The target is 50S ribosomal protein L7ae from a Bacillota bacterium.

Target sequence: MDDRLLQFLGIAWRARAMIVGEYPCLSAIRAGRGSLLILAQDASANTADRLQAAANYRSIPCIVTRSKAQLGRAIGQNQRVALLVTDRNFARKLEELARE

Starting minibinder sequence: DSKSPYEFEILARAESNGIIVIIFRERNGDGTYTIYIAVTKEDKDGKRDVTLSELKVKSDPTDEKDKEKVKKAIRKVLKDDPDVAEAIIEALFA

Modelled complex:
Amino acid sequence: MDDRLLQFLGIAWRARAMIVGEYPCLSAIRAGRGSLLILAQDASANTADRLQAAANYRSIPCIVTRSKAQLGRAIGQNQRVALLVTDRNFARKLEELARE
Amino acid sequence: DSKSPYEFEILARAESNGIIVIIFRERNGDGTYTIYIAVTKEDKDGKRDVTLSELKVKSDPTDEKDKEKVKKAIRKVLKDDPDVAEAIIEALFA
Repeated sequence: MDDRLLQFLGIAWRARAMIVGEYPCLSAIRAGRGSLLILAQDASANTADRLQAAANYRSIPCIVTRSKAQLGRAIGQNQRVALLVTDRNFARKLEELARE
Repeated sequence: DSKSPYEFEILARAESNGIIVIIFRERNGDGTYTIYIAVTKEDKDGKRDVTLSELKVKSDPTDEKDKEKVKKAIRKVLKDDPDVAEAIIEALFA
């Protein structure tokens, strides 16, 4: 494994510290849940705008990184456009890794 | 560049009745290790409570000198779930 960000995302998912998918993430963000939104670089403009607007309204940080394929593979799934990290300590470490 | 020695490594995982524990580590640039203890509990209302604890150790945590420090940290984090604590300790050091 060569991508530390993707490795840590996989651990967050195994720890159940993550909500997966566009609509589950949107619903959770609107309810005031979540510590960090991870959004794929190849998300459609409509999807990116909707999720980013919801996160911004709730002051939830968003990182646009990696492809849908990479994010999905990190959690053992097919393509995933959005991942919402629900624990602040996991989120803090992921923000650090994203700056590498 | 893709062969970094500082990759995260899962050392042990246990799951019992709504409690998930993952012990993983990273090797720091100075040769020390950061040990992570991730505990996820599902409460009676179905809500998940996640904690992530960190412990820095000077040497490989599977070596004798830091083994007891890691055991102590696990038992402290899981003080309300001692059977899970002992299961993860056994998995880690067996």

Every structure and binding outcome here is a prediction from a modeled interface, not a measurement.

The first design swaps Phe8→His in a binder loop, and predicted affinity falls sharply. The phenyl ring lies against the target's Arg4, Phe8, Lys93 and Leu97, while its backbone hydrogen-bonds to target Gln7. With histidine, no reliable bound arrangement emerges. A smaller, more polar ring probably suits this greasy patch poorly. The starting sequence remains the template, meaning the best design so far, on which new swaps are made.

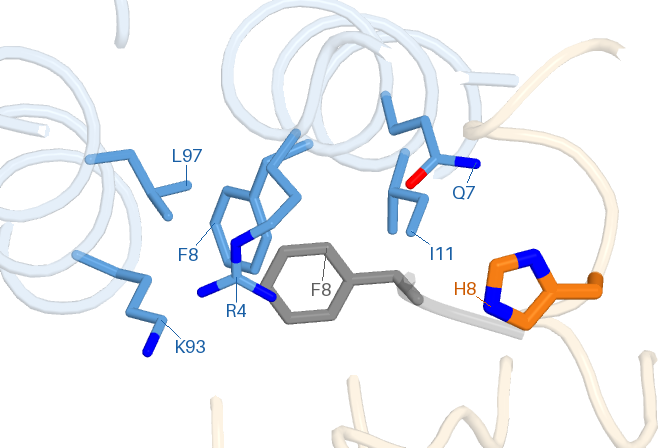
Phe8→His laid onto the template's pose near target Arg4, Phe8, Lys93 and Leu97, with the old side chain gray, the new one orange and target residues blue. Here and below, any dashes link polar atoms that lie close in one sampled model; the description keeps to bonds found in a majority of the models.

With Phe24→Gln on the binder's second strand, predicted affinity is far lower. Phe24 rests on the target's Phe8 and Ile11, and the glutamine version cannot be placed with confidence. An amide is presumably a poor substitute for an aromatic ring against such nonpolar partners, so Phe24 stays.

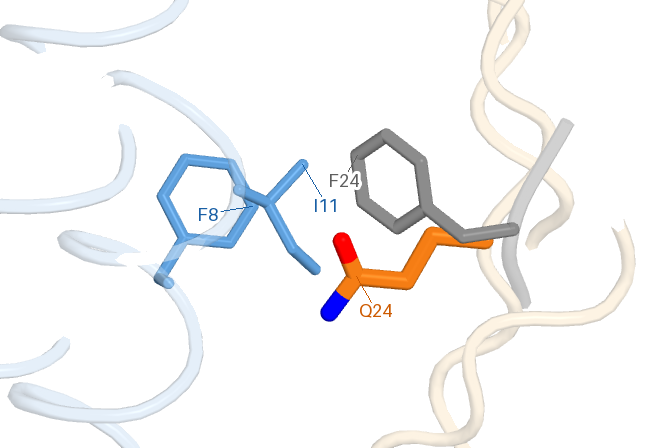
Phe24→Gln overlaid on the template's pose, beside target Phe8 and Ile11.

The binder loop swap Phe8→Tyr is predicted to bind more weakly. Tyrosine keeps the backbone bond to target Gln7 and still meets Arg4, Phe8 and Leu97, but trades Lys93 for Ile11. Farther away, binder Ala38 and Leu52 lose target Phe90, and binder Val50 leaves target Ala17 while gaining a backbone hydrogen bond to Asn89. Making room for the hydroxyl may shift the whole sheet, and the swap is dropped.

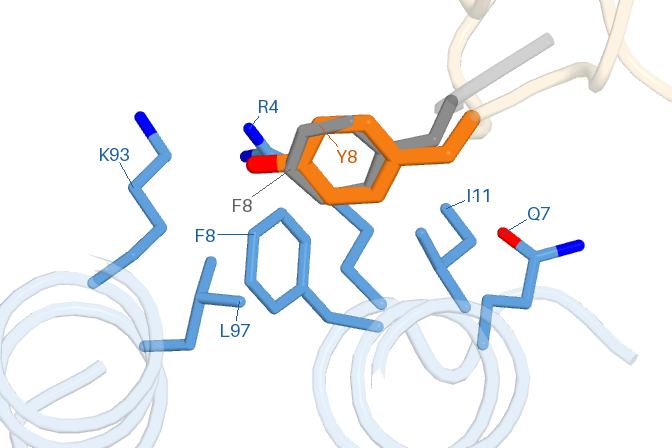
Phe8→Tyr among target Arg4, Gln7, Phe8, Ile11, Lys93 and Leu97.

On the binder's fourth strand, Val50→Leu makes predicted affinity fall steeply. Valine fits against target Ala17, Asp87 and Phe90, whereas leucine misses Ala17. Both are hydrophobic, so shape is the likelier issue: leucine branches farther from the backbone and may sit badly in this particular template. Val50 is kept.

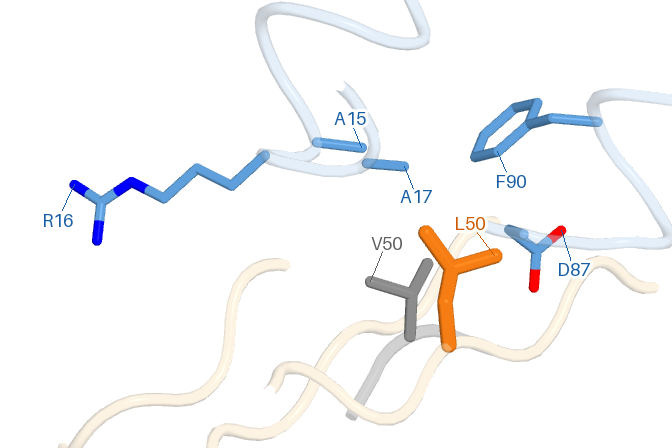
Val50→Leu next to target Ala17, Asp87 and Phe90.

With Arg13→Glu on the binder's first strand, predicted affinity rises. The arginine only grazes target Arg14, which carries the same positive charge. Glutamate forms a salt bridge with it, and that attraction probably explains the gain. This design becomes the template.

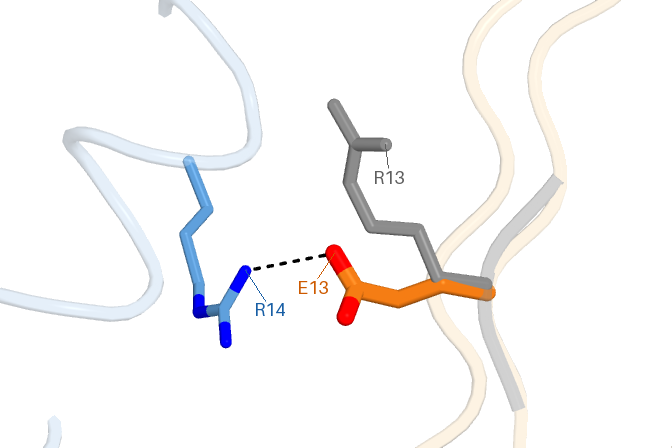
Arg13→Glu beside target Arg14.

Pairing Ile20→Tyr with Ile22→Gln on the binder's second strand gives lower predicted affinity, so neither is kept. Tyr20 reaches target Arg14 and Ala15 as well as the original partner, Arg16. Gln22, however, only skims target Ile11, Arg14 and Ala15, where isoleucine sits firmly against the latter two. Binder Glu7 also loses touch with target Asp2. Poorer packing at 22 could outweigh the tyrosine's reach, but the swaps cannot be separated here.

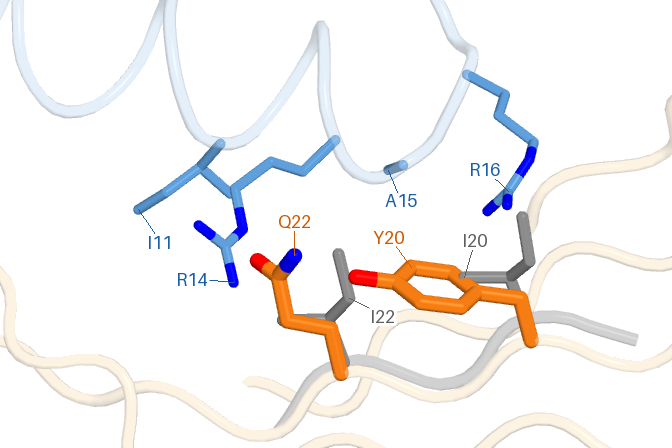
Ile20→Tyr and Ile22→Gln with target Ile11, Arg14, Ala15 and Arg16.

Combining Phe24→Tyr and Val50→Leu in the binder's sheet leaves predicted affinity about the same. Tyr24 holds on to target Phe8 and Ile11, and Leu50 again misses Ala17. Binder Glu7, Tyr36 and Ala38 lose their contacts with target Asp2, Lys93 and Phe90, respectively. The contacts do not explain why leucine's earlier penalty disappears. Tyr24 may compensate, but the template now also has Glu13. Neither swap carries forward.

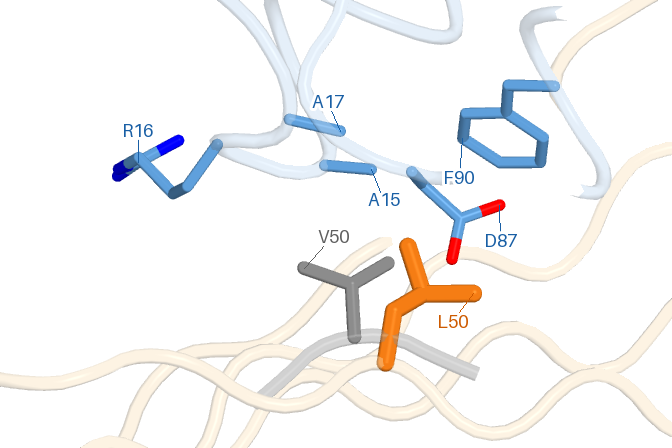
The Val50→Leu swap of this pair, near target Ala17, Asp87 and Phe90.

Tyr36→Phe on the binder's third strand makes no real difference to predicted affinity. Removing the hydroxyl removes a hydrogen bond to target Lys93, which the ring now only brushes, and binder Glu7 slips off target Asp2. The bond seems to be worth little, perhaps because water competes for the lysine. The template keeps Tyr36.

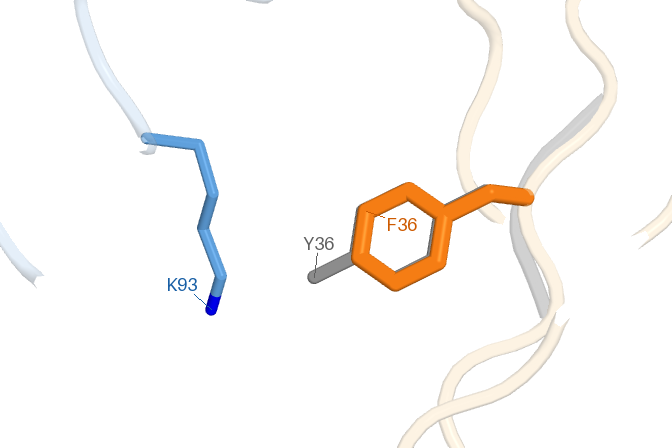
Tyr36→Phe beside target Lys93.

A design with Gly29→Lys in a binder loop is predicted to bind more tightly. Neither residue makes lasting contact with the target, so the interface offers no explanation. An effect on loop conformation or overall charge is possible, though only a guess. Lys29 joins Glu13 in the template.

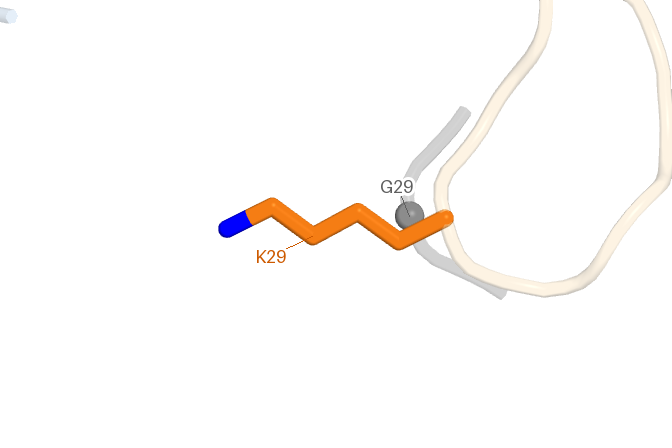
Gly29→Lys, with no target residue near enough to be drawn.

After Arg48→Lys on the binder's fourth strand, predicted affinity holds steady. Arginine leans on target Arg16, bringing two positive charges close together. Lysine keeps the contact without that close approach of charges, but any relief appears too small to matter, and Arg48 stays.

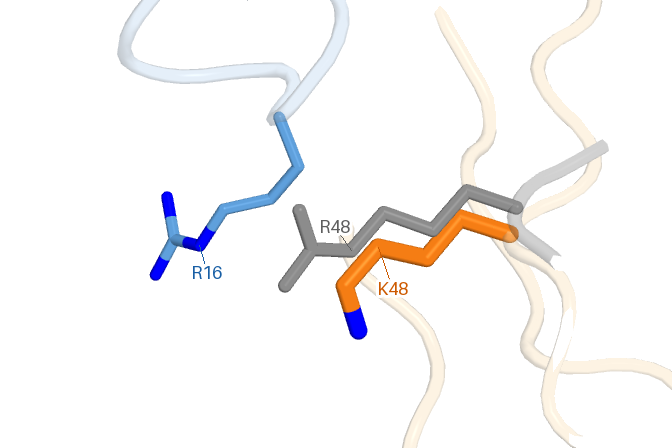
Arg48→Lys alongside target Arg16.

Trimming the binder's second strand with Ile22→Val leaves predicted affinity essentially unchanged. Valine retains target Ala15 but no longer reaches Arg14, while binder Glu7 picks up target Gln7. A smaller nonpolar side chain over Ala15 seems sufficient, although the template keeps isoleucine.

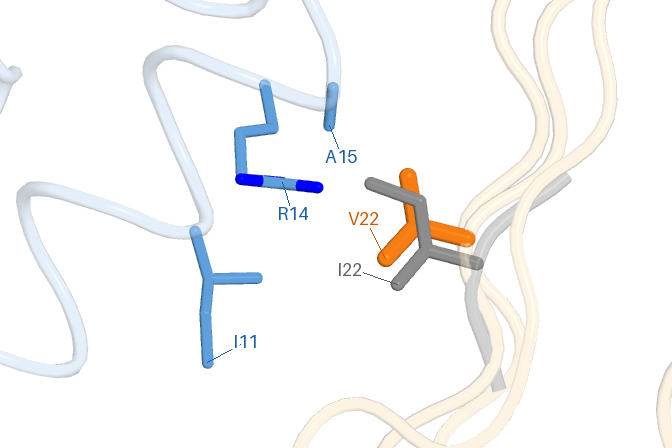
Ile22→Val near target Ile11, Arg14 and Ala15.

With Glu15→Gly on the first strand, the binder is predicted to bind about as tightly as before. Its salt bridge to target Arg16 disappears, but binder Arg48 gains a hydrogen bond to that residue's backbone, and binder Glu7 settles against target Gln7 and hydrogen-bonds to it. Either the bridge contributes little or the new contacts make up for it. The template is unchanged.

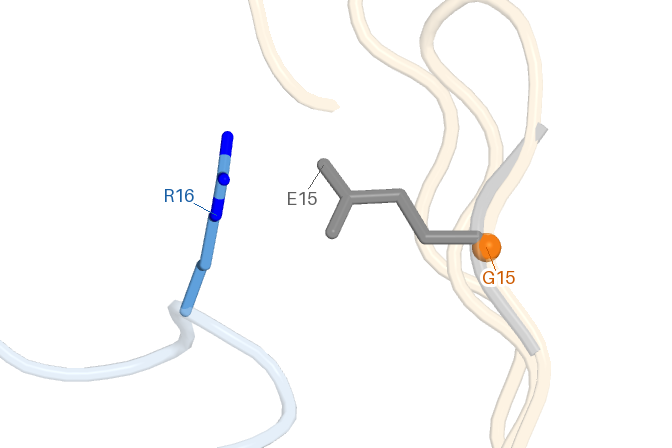
Glu15→Gly beside target Arg16.

For Ile20→Trp on the binder's second strand, predicted affinity is lower. Both side chains lie against target Arg16, so the contacts show no clear cause. The large indole finds no new partner and may fit the strand less comfortably than isoleucine, which is retained.

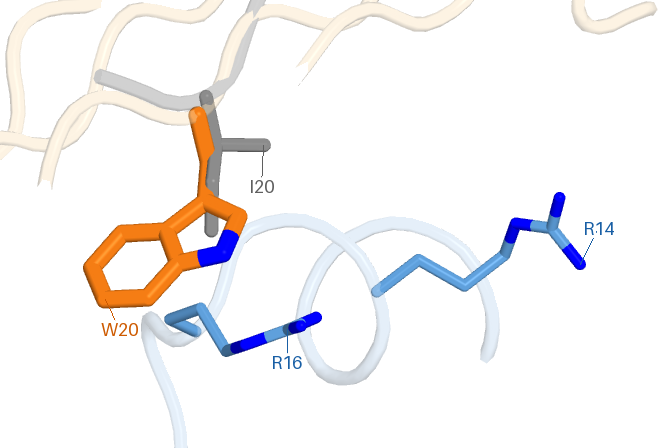
Ile20→Trp near target Arg14 and Arg16.

When Ala38→Asp on the binder's third strand accompanies Arg48→Lys on the fourth, predicted affinity falls a long way. No trustworthy complex emerges, and both swaps are discarded. Since Arg48→Lys alone is neutral on this template, the aspartate is the likely cause. Ala38 touches target Phe90 in the starting design, and burying a carboxylate against that ring would be costly.

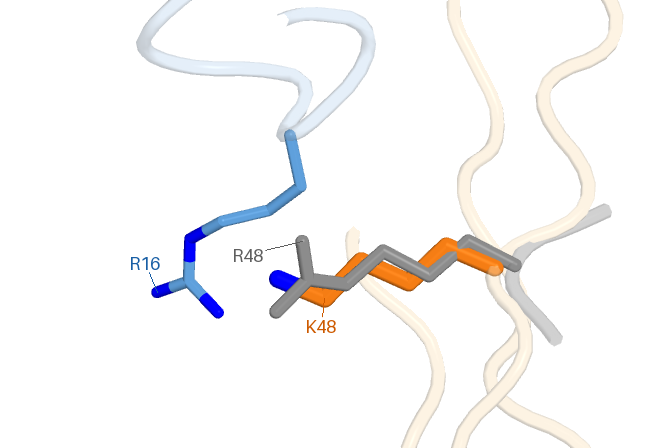
The Arg48→Lys swap of this pair, laid onto the template's pose by target Arg16.

Ser4→Val in a binder loop, together with Glu15→Asp on the first strand, leaves predicted affinity level. Neither residue at position 4 engages the target consistently in this comparison. The shorter aspartate still forms the salt bridge to target Arg16, and binder Glu7 gains contact with target Gln7. With the charge pairing preserved, little seems to change, and the template stands.

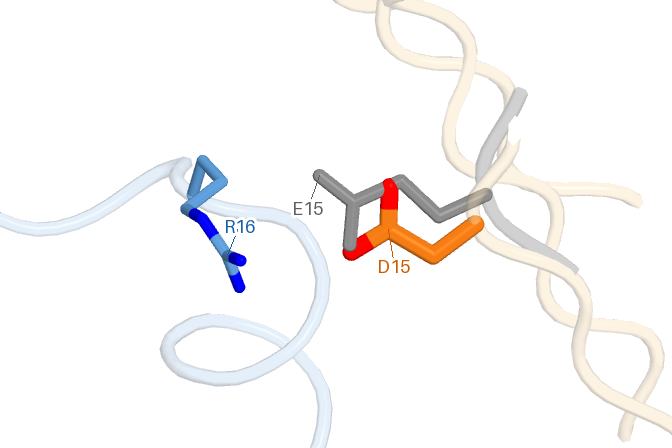
The Glu15→Asp swap beside target Arg16.

The binder loop swap Phe8→Trp is predicted to bind much more weakly. Tryptophan still meets the target's Arg4, Phe8, Ile11 and Lys93, but loses Leu97 and Gln7, including the backbone hydrogen bond. Binder Phe24 and Thr40 gain contact with target Phe90 and Arg16, respectively, while binder Glu15 loses its salt bridge. The bulkier ring probably pushes the binder out of position. Phenylalanine stays, apparently a closer fit than histidine, tyrosine or tryptophan.

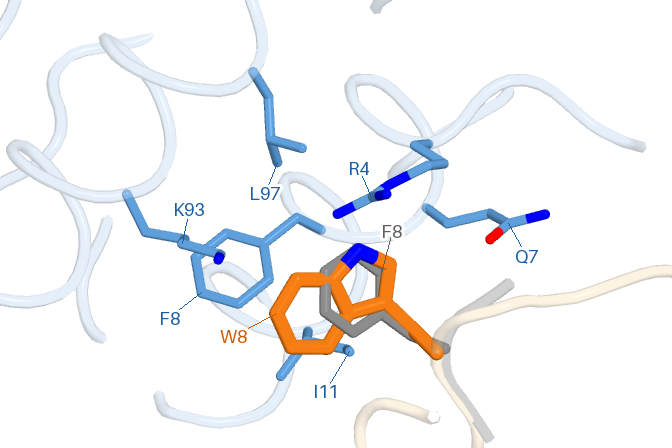
Phe8→Trp among target Arg4, Gln7, Phe8, Ile11, Lys93 and Leu97.

With Glu13→Arg on the binder's first strand, predicted affinity falls. The salt bridge to target Arg14 gives way to a glancing contact between like charges. This reverses the earlier swap, now with Lys29 present, and supports the idea that an opposite charge helps here. Glu13 remains.

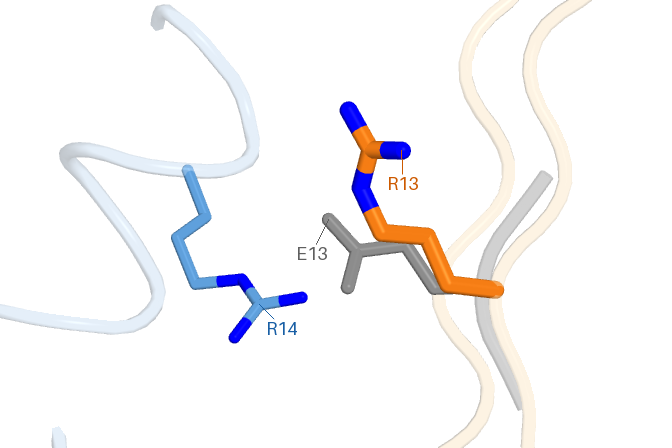
Glu13→Arg beside target Arg14.

Combining Glu7→Ala in a binder loop with Val50→Ile on the fourth strand gives higher predicted affinity. Glu7 makes only faint contact with target Asp2, Arg4 and Gln7, and alanine just brushes Asp2 and Gln7. Isoleucine keeps valine's target partners Ala17, Asp87 and Phe90. It may fill the site better while preserving valine's branching near the backbone, or removing a negative charge near Asp2 may help. Neither swap is tested alone, and both enter the template.

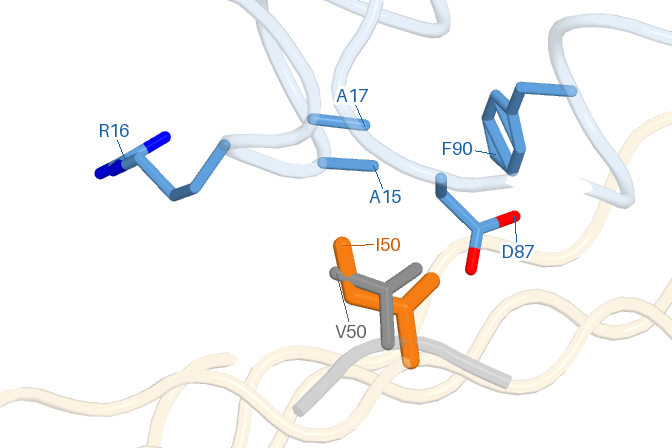
The Val50→Ile swap near target Ala17, Asp87 and Phe90.

On the binder's third strand, Thr40→Ile makes predicted affinity fall sharply. Threonine's hydroxyl hydrogen-bonds to the backbone of target Ala15, whereas isoleucine can only rest against that residue. Binder Glu15 also loses its bridge to target Arg16. Because that loss is tolerated in Glu15→Gly, the missing hydrogen bond or the added bulk is the likelier cause. Thr40 is kept.

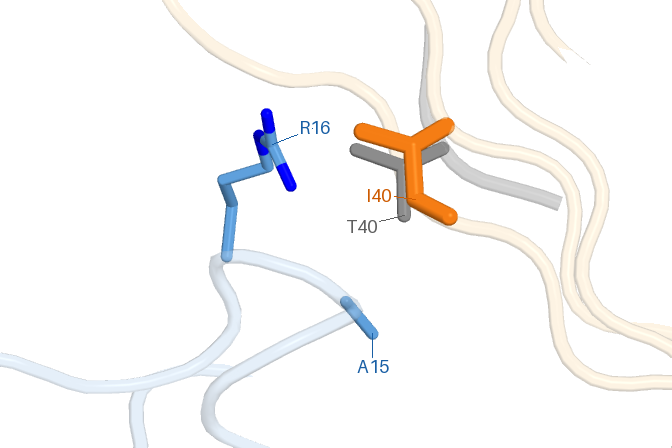
Thr40→Ile next to target Ala15 and Arg16.

The best design overall carries Glu7→Ala, Arg13→Glu, Gly29→Lys and Val50→Ile. It is predicted to bind far more tightly than the starting binder, and its interface is modeled with confidence.

Final sequence: DSKSPYAFEILAEAESNGIIVIIFRERNKDGTYTIYIAVTKEDKDGKRDITLSELKVKSDPTDEKDKEKVKKAIRKVLKDDPDVAEAIIEALFA

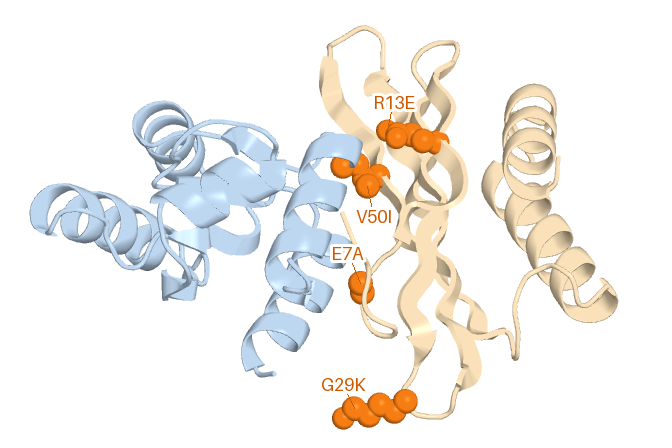
The whole final complex, with the target pale blue, the binder pale orange and the side chains that differ from the start as orange spheres.

Against this target, the predictions favor closely fitted nonpolar side chains over its hydrophobic helix surfaces. Binder position 8 does best as phenylalanine, lying against target Phe8 and Leu97. Position 24 favors an aromatic ring over target Phe8 and Ile11. Position 50 suits valine or isoleucine, which reach target Ala17 as well as Asp87 and Phe90, and alanine is the safer choice at nearby binder position 38. Isoleucine at 20 and isoleucine or valine at 22 cover the target's stretch from Arg14 to Arg16.

Among polar contacts, the predictions favor binder Thr40 bonding to the backbone of target Ala15, and binder Glu13 pairing with target Arg14. Binder positions 15, 36 and 48 tolerate the swaps tried there alone, so a salt bridge or hydrogen bond in a model is not necessarily important. Binder Lys29 is favored despite having no steady contact.

The swaps to avoid, by these predictions, are a larger or more polar ring at binder position 8, glutamine at 24, arginine at 13, tryptophan at 20, isoleucine at 40 and probably a negative charge at 38. Leucine at 50 is risky, with an effect that depends on the rest of the design, and Tyr20 with Gln22 is disfavored as a pair.